Side-chain swaps in a minibinder against small nuclear ribonucleoprotein G

Target, small nuclear ribonucleoprotein G: MSKAHPPELKKFMDKKLSLKLNGGRHVQGILRGFDPFMNLVIDECVEMNNIGMVVIGGDSIIMLEALERV

Starting minibinder, 76 residues: SPPSVTREFGPEEVRNVDDLRRAVRERLLPQLSPEDRRRADRLLEMLVEALGDERFDEDPIRVEVSGDAVLVRRVQ

Modelled complex:
């Protein structure tokens, strides 16, 4: 399963994740929050060295994996 | 993926999270379809909550908004 359900997302809190999104975009960052619809708050977005924060709508997530031990 | 709108805001225009919420709602969300606007507004509120008391009064920020994502980052 490349997409986690809401209860499983608690295990991923504060972990570095890799996300594959619709349209071929990839995002890496630290999971800071989520809601029941799998909207995700991602901090320290890797696309640049600057501190970036993104909230990603759940419908756009194709695949999600942890980049560190869960 | 849905169309996105991107805008840079100077530190004189957006100084804090309350300014950010207002600027996005007034300047970016109206450029989206009604459905994408509703979706983006929900994501914006999650972003605002996560940012807490963050300040943006030193450097410009770039904001990207679509029905699927809201992104904020500082521009150096």
């Amino acid at each position: 399963m490349s997409k986690a359900h809401p209860p499983e997302l608690k295990k991923f809190m504060d972990k570095k994740l890799s996300l594959k999104l619709n349209g071929g975009r990839h995002v890496q960052g630290i999971l800071r929050g989520f809601d029941p619809f799998m909207n995700l708050v991602i901090d320290e977005c890797v696309e640049m060295n600057n501190i970036g924060m993104v909230v990603i709508g759940g419908d756009s997530i194709i695949m999600l994996e942890a980049l560190e031990r869960v | 993926s849905p169309p996105s709108v991107t805008r840079e805001f100077g530190p004189e225009e957006v100084r804090n999270v309350d300014d950010l919420r207002r600027a996005v709602r007034e300047r970016l969300l109206p450029q989206l379809s009604p459905e994408d606007r509703r979706r983006a507004d929900r994501l914006l509120e999650m972003l605002v909550e996560a940012l807490g008391d963050e300040r943006f009064d030193e450097d410009p920020i770039r904001v990207e908004v679509s029905g699927d994502a809201v992104l904020v980052r500082r521009v150096q």

All binding outcomes and structures described here come from computation, not from measurement. In the starting model, binder strand 3 pairs with a target strand: binder V70 and V72 form backbone hydrogen bonds with target V55 and M53, and the binder loop residue D68 continues the pairing at target G57. Binder helix 2 lays L43, M46, L47, A50 and L51 over a surface that includes target N39, V41, M53 and V55. Salt bridges join binder R39 to target D59 and binder E64 to target R25.

Each candidate is made from, and compared with, the reference, meaning the best design up to that point. All swaps are in the binder.

Candidate 1. V70K and V72M replace the strand 3 valines whose backbones pair with target V55 and M53. Computed binding goes down sharply. The complex cannot be modelled with confidence, so the new contacts are unknown. Losing two strand-favoring valines may loosen the pairing, though the effects of the two swaps cannot be separated.

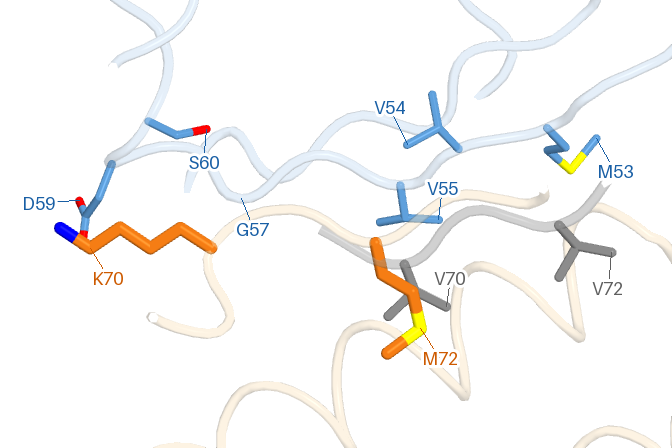
V70K and V72M laid onto the reference pose near target M53, V55 and G57, with old side chains in gray, new ones in orange and target residues in blue. Only one of the repeated predictions is pictured each time, with dashes for its possible hydrogen bonds; the text goes by what most predictions agree on, which may be fewer bonds.

Candidate 2. L71R changes a strand 3 leucine that rests against target V54. The swap is predicted to improve binding, and this candidate becomes the reference. The arginine keeps that contact but lies near the like charge of target R25, so the contacts do not explain the gain.

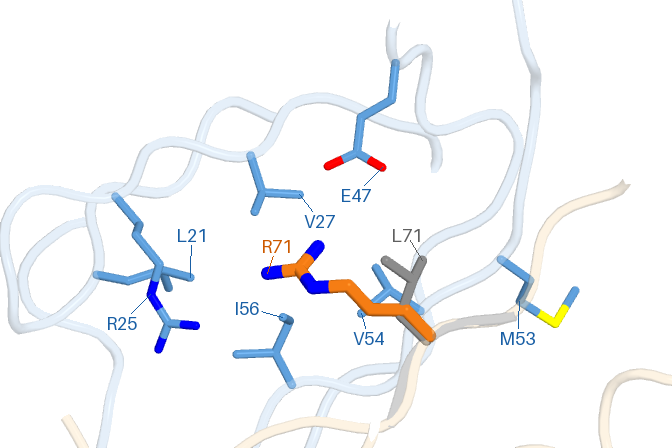
L71R with target R25, E47 and V54.

Candidate 3. L43V shortens a helix 2 residue in contact with target N39, V55 and G57. The candidate underperforms badly in silico, and no reliable pose emerges. Valine has less reach than leucine and is less suited to a helix, either of which could unseat this part of the binder.

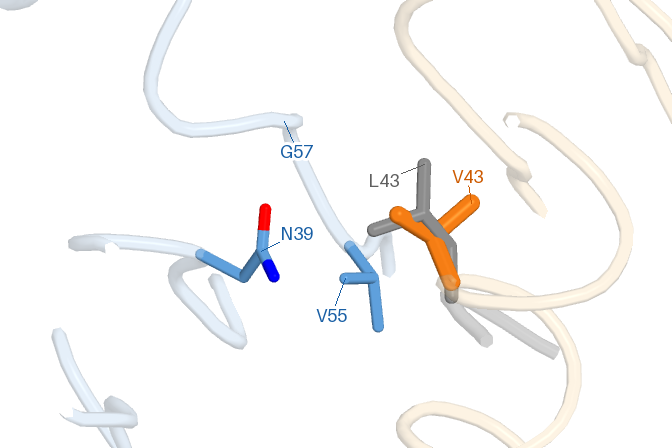
L43V with target N39, V55 and G57.

Candidate 4. A69E replaces a strand 3 alanine that only grazes target V54, V55 and I56. Computed binding goes up, and the swap joins L71R in the reference. The glutamate lies against target V54 and forms a salt bridge with target R25, which probably outweighs its proximity to the acidic target E47. Elsewhere, binder D68 trades packing for a hydrogen bond at target S60, binder R73 exchanges a salt bridge with target E47 for contact with target N50, and binder Q76 loses a backbone hydrogen bond to that asparagine.

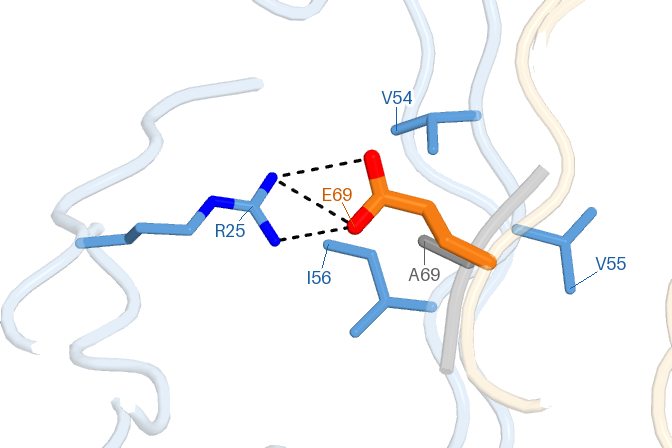
A69E with target R25, V54, V55 and I56.

Candidate 5. M46F and L51V both alter helix 2, where the methionine touches target F34, D35, N39, V41 and V55 and the leucine touches target M53. The pair is predicted to be strongly deleterious. With no dependable model of the complex, the cause is uncertain: a rigid ring may not fit where methionine bends, or valine may cover target M53 poorly.

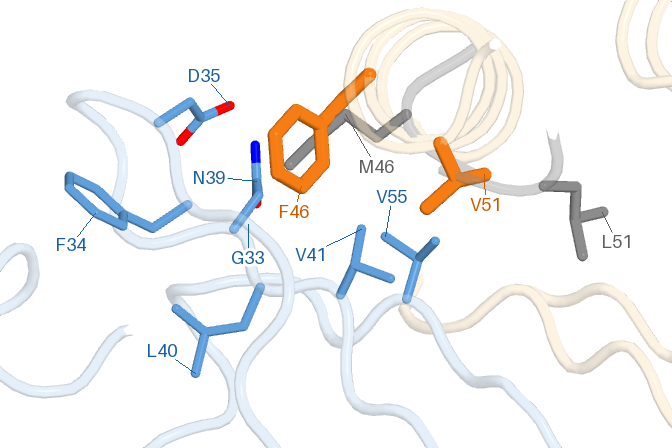
M46F and L51V with target F34, D35, N39, V41 and V55.

Candidate 6. A50H enlarges a helix 2 alanine that sits against target M53. The swap is predicted to impair binding. The histidine instead contacts target R32, G33 and V41 and hydrogen-bonds to the backbone of target R32. These additions apparently do not make up for the close fit of a small residue beside the target methionine.

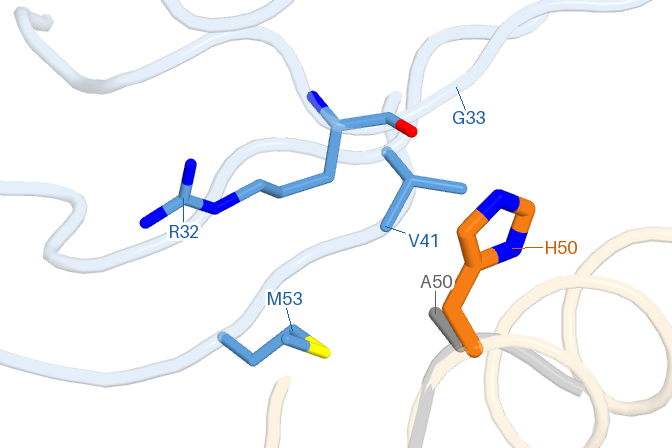
A50H with target R32, G33, V41 and M53.

Candidate 7. M46A and A50G trim two helix 2 residues, the first spanning the patch around target D35, V41 and V55 and the second touching target M53. Computed binding goes down steeply. Only glancing contacts remain at either position. Lost packing is the likely cause, and glycine may also destabilize the helix, but the share of each swap is unknown.

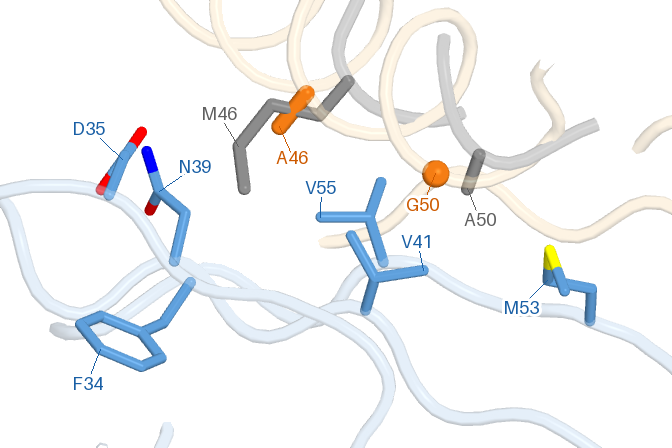
M46A and A50G with target D35, V41, M53 and V55.

Candidate 8. R71Y replaces the strand 3 arginine, which in the current reference touches target V54, lies near target R25 and forms a salt bridge with target E47. This candidate underperforms in silico. The tyrosine spreads over target N50, G52, M53 and V54 and hydrogen-bonds to the backbone of target I51. The salt bridge is gone, and a bulky ring may suit this position poorly despite its wider contact.

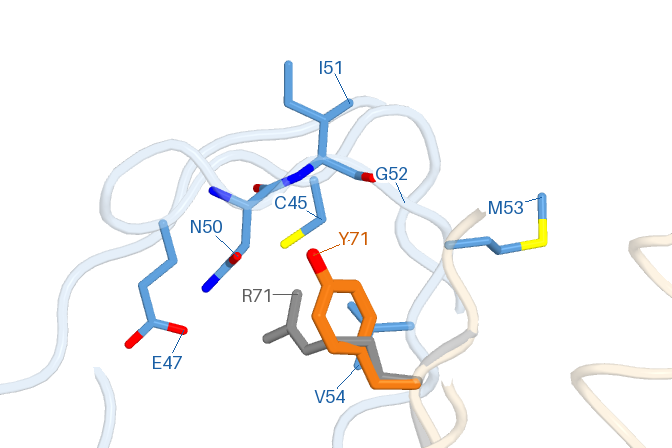
R71Y with target E47, N50, I51, G52, M53 and V54.

Candidate 9. R71T and R73S remove two strand 3 arginines, the first engaging target E47 and V54 and the second hydrogen-bonding to target N50. Together they are predicted to be neutral, and the reference stays as it is. The threonine still meets target V54, while the serine just brushes target I51 and G52. Neither arginine seems essential, although opposing effects could be cancelling out.

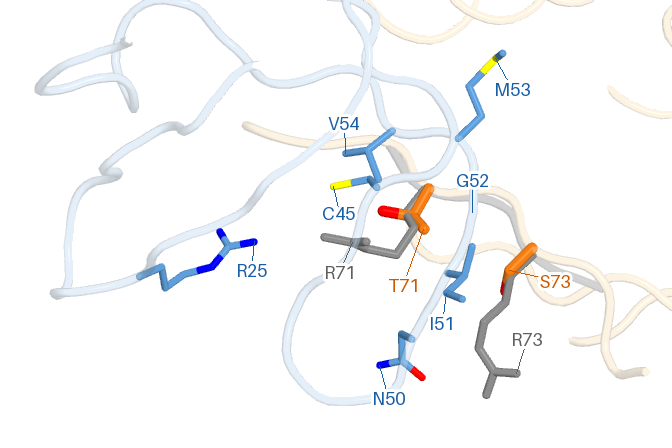
R71T and R73S with target N50, I51, G52 and V54.

Candidate 10. R73E reverses the charge of the strand 3 residue that touches and hydrogen-bonds to target N50. Computed binding is essentially unchanged, and the swap is not carried forward. The glutamate stays against target N50 without the hydrogen bond, suggesting that neither this bond nor the charge matters much here.

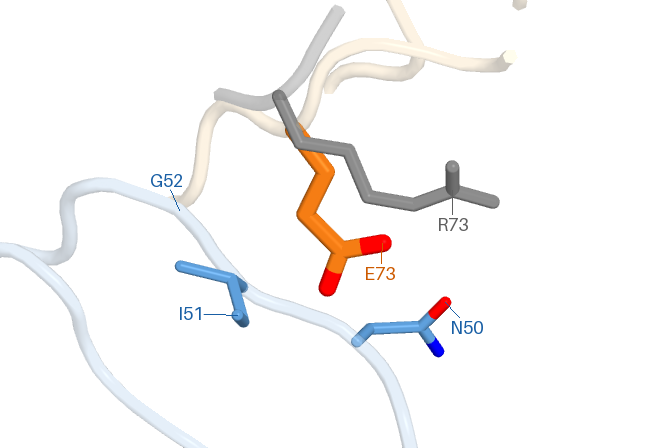
R73E with target N50, I51 and G52.

Candidate 11. V70W puts tryptophan at the strand 3 position whose backbone pairs with target V55. The swap is predicted to impair binding severely. The pairing survives, the ring contacts target V55, and binder R71 gains contact with target I51. However, binder M46 loses contact with target V55, and binder D68 loses its hydrogen bonds to target G57 and S60. The large ring probably wedges its neighbors away from the target.

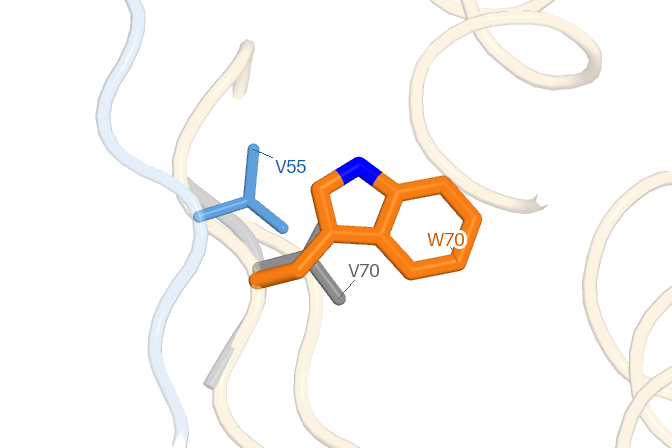
V70W with target V55.

Candidate 12. M46Y exchanges the helix 2 methionine lying on target F34, D35, N39, V41 and V55. In silico, the candidate underperforms by a wide margin. The tyrosine hydrogen-bonds to target D35 and retains target N39 and V55, but no longer touches target F34 or V41. A stiff aromatic side chain may follow this surface less well than a flexible one, in keeping with candidate 5.

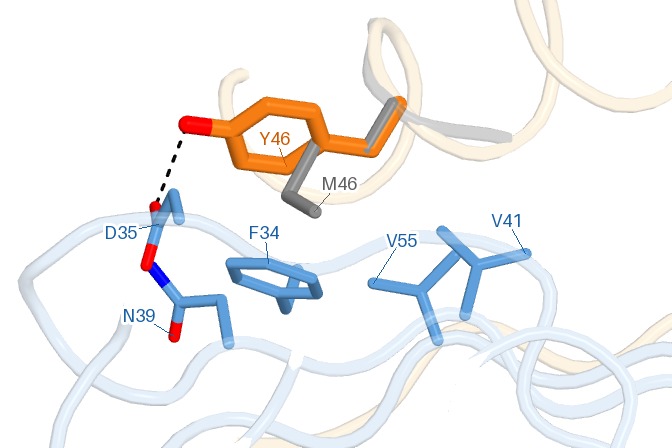
M46Y with target F34, D35, N39, V41 and V55.

Candidate 13. V70I adds one carbon to the strand 3 valine paired with target V55. This is predicted to be highly deleterious. The backbone pairing persists, but binder A50 loses contact with target M53. Even a little extra bulk may shift helix 2, though so small a change in contacts does not fully explain so large a loss.

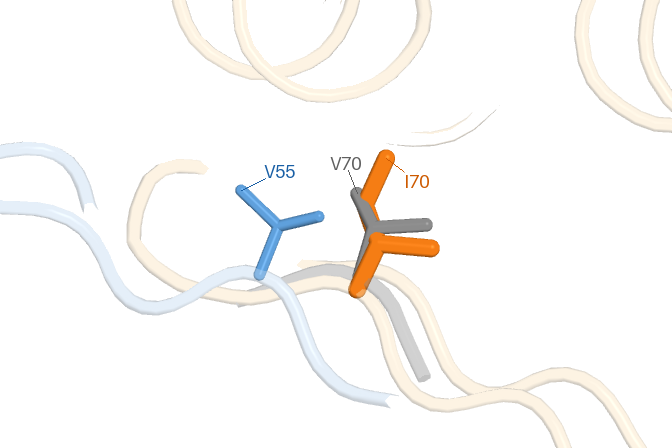
V70I with target V55.

Candidate 14. E69A and R71F replace the strand 3 residues that form salt bridges with target R25 and E47, respectively, and that both touch target V54. Computed binding goes down. The alanine makes little contact, and the phenylalanine lies on target R25, V27 and V54. Binder E64 regains its salt bridge with target R25, while binder D68 reverts from hydrogen bonding to packing at target S60. Undoing the gain of candidate 4 is a plausible cause, but the ring may contribute.

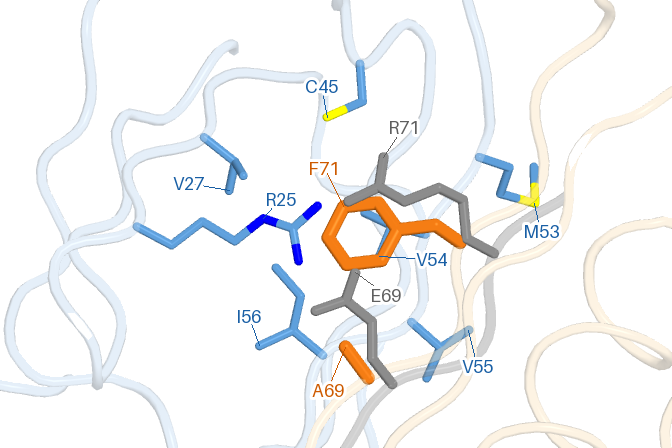
E69A and R71F with target R25, V27, V54 and I56.

Candidate 15. L47M changes a helix 2 leucine touching target M53 and V55, and V70I again changes the valine paired with target V55. The combination greatly underperforms the reference in silico. The methionine adds contact with target V54 and the backbone pairing holds, while binder R73 stops packing against target N50. V70I alone is similarly costly, so L47M evidently fails to rescue it, and its own effect is unresolved.

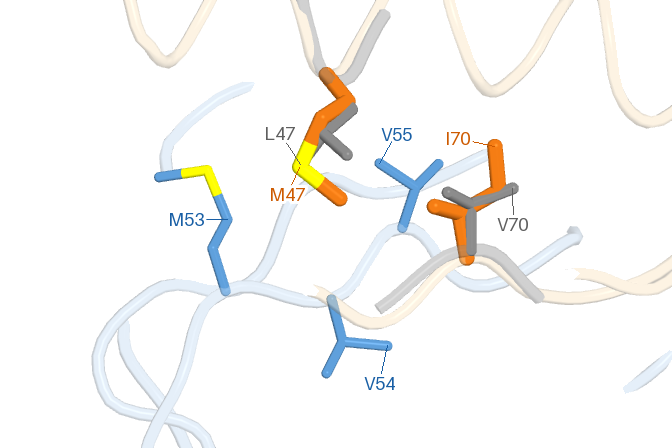
L47M and V70I with target M53, V54 and V55.

Candidate 16. M46R replaces the helix 2 methionine on the patch around target D35, and R71G removes the strand 3 side chain engaging target E47 and V54. The pair is predicted to be beneficial, and both swaps enter the reference. The new arginine lies against target D35 and V55 and forms a salt bridge with the aspartate, whereas the glycine hardly meets the target. Binder E69 gains contact with target I56, binder E64 comes near the like charge of target E47, and binder D68 trades its hydrogen bond to target S60 for packing. Arginine plausibly keeps the flexible reach of methionine while adding a complementary charge, but neither swap is tested alone.

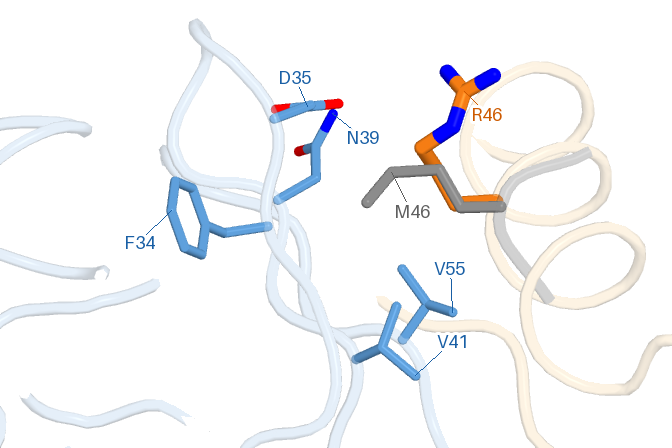
M46R with target F34, D35, N39, V41 and V55.

Candidate 17. R39N and L51D alter helix 2, where the arginine forms a salt bridge with target D59 and the leucine touches target M53. Computed binding goes far down. The asparagine finds no stable partner, and although the aspartate remains against target M53, binder A50 loses its contact there. The missing salt bridge, a charge placed beside a nonpolar side chain, or both could be responsible.

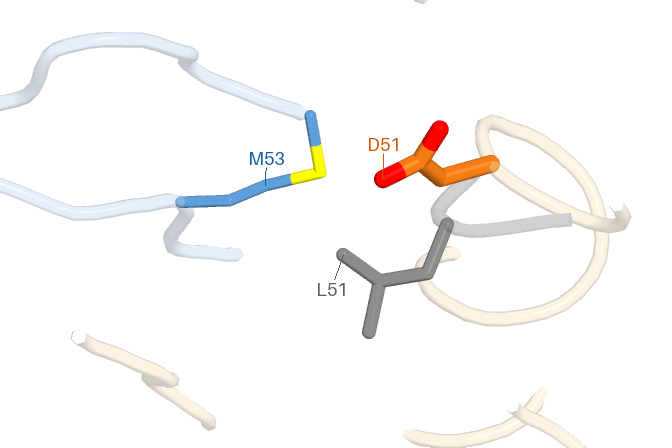
L51D with target M53.

The best design overall is candidate 16: SPPSVTREFGPEEVRNVDDLRRAVRERLLPQLSPEDRRRADRLLERLVEALGDERFDEDPIRVEVSGDEVGVRRVQ

It differs from the start by M46R, A69E and L71G, with glycine superseding the earlier arginine at position 71. Its interface is modelled with confidence, and it far outperforms the starting design in silico. In the final model, binder R74 extends the backbone pairing to target I51, and binder R73 forms a salt bridge with target E47.

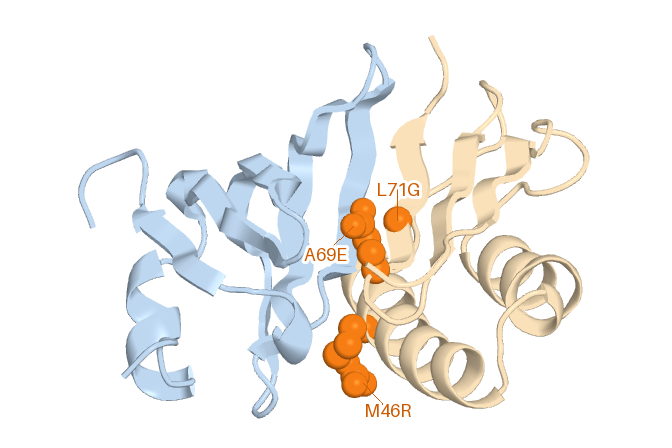
The final complex, with the target in pale blue, the binder in pale orange and the side chains that differ from the start as orange spheres.

For this target, the predictions favor a binder that pairs its backbone with target I51, M53, V55 and G57 and covers the adjoining nonpolar surface with a helix. On the binder strand, position 70 is best left as valine, since even isoleucine is very costly, and position 69 benefits from a glutamate that reaches target R25. Binder V72 also carries the pairing but is never varied alone. Binder positions 71 and 73 are more tolerant, although both candidates with an aromatic ring at 71 underperform in silico.

On the binder helix, the predictions favor leucine at 43, a small alanine at 50 and a long, flexible side chain at 46, where the best design sets arginine against target D35. They also support keeping the leucines at 47 and 51 over target M53 and the arginine at 39 opposite target D59, though that evidence comes only from paired swaps. The changes to avoid are added bulk at 50 or 70, shortening at 43, an aromatic or very small residue at 46, and probably a charge at 51.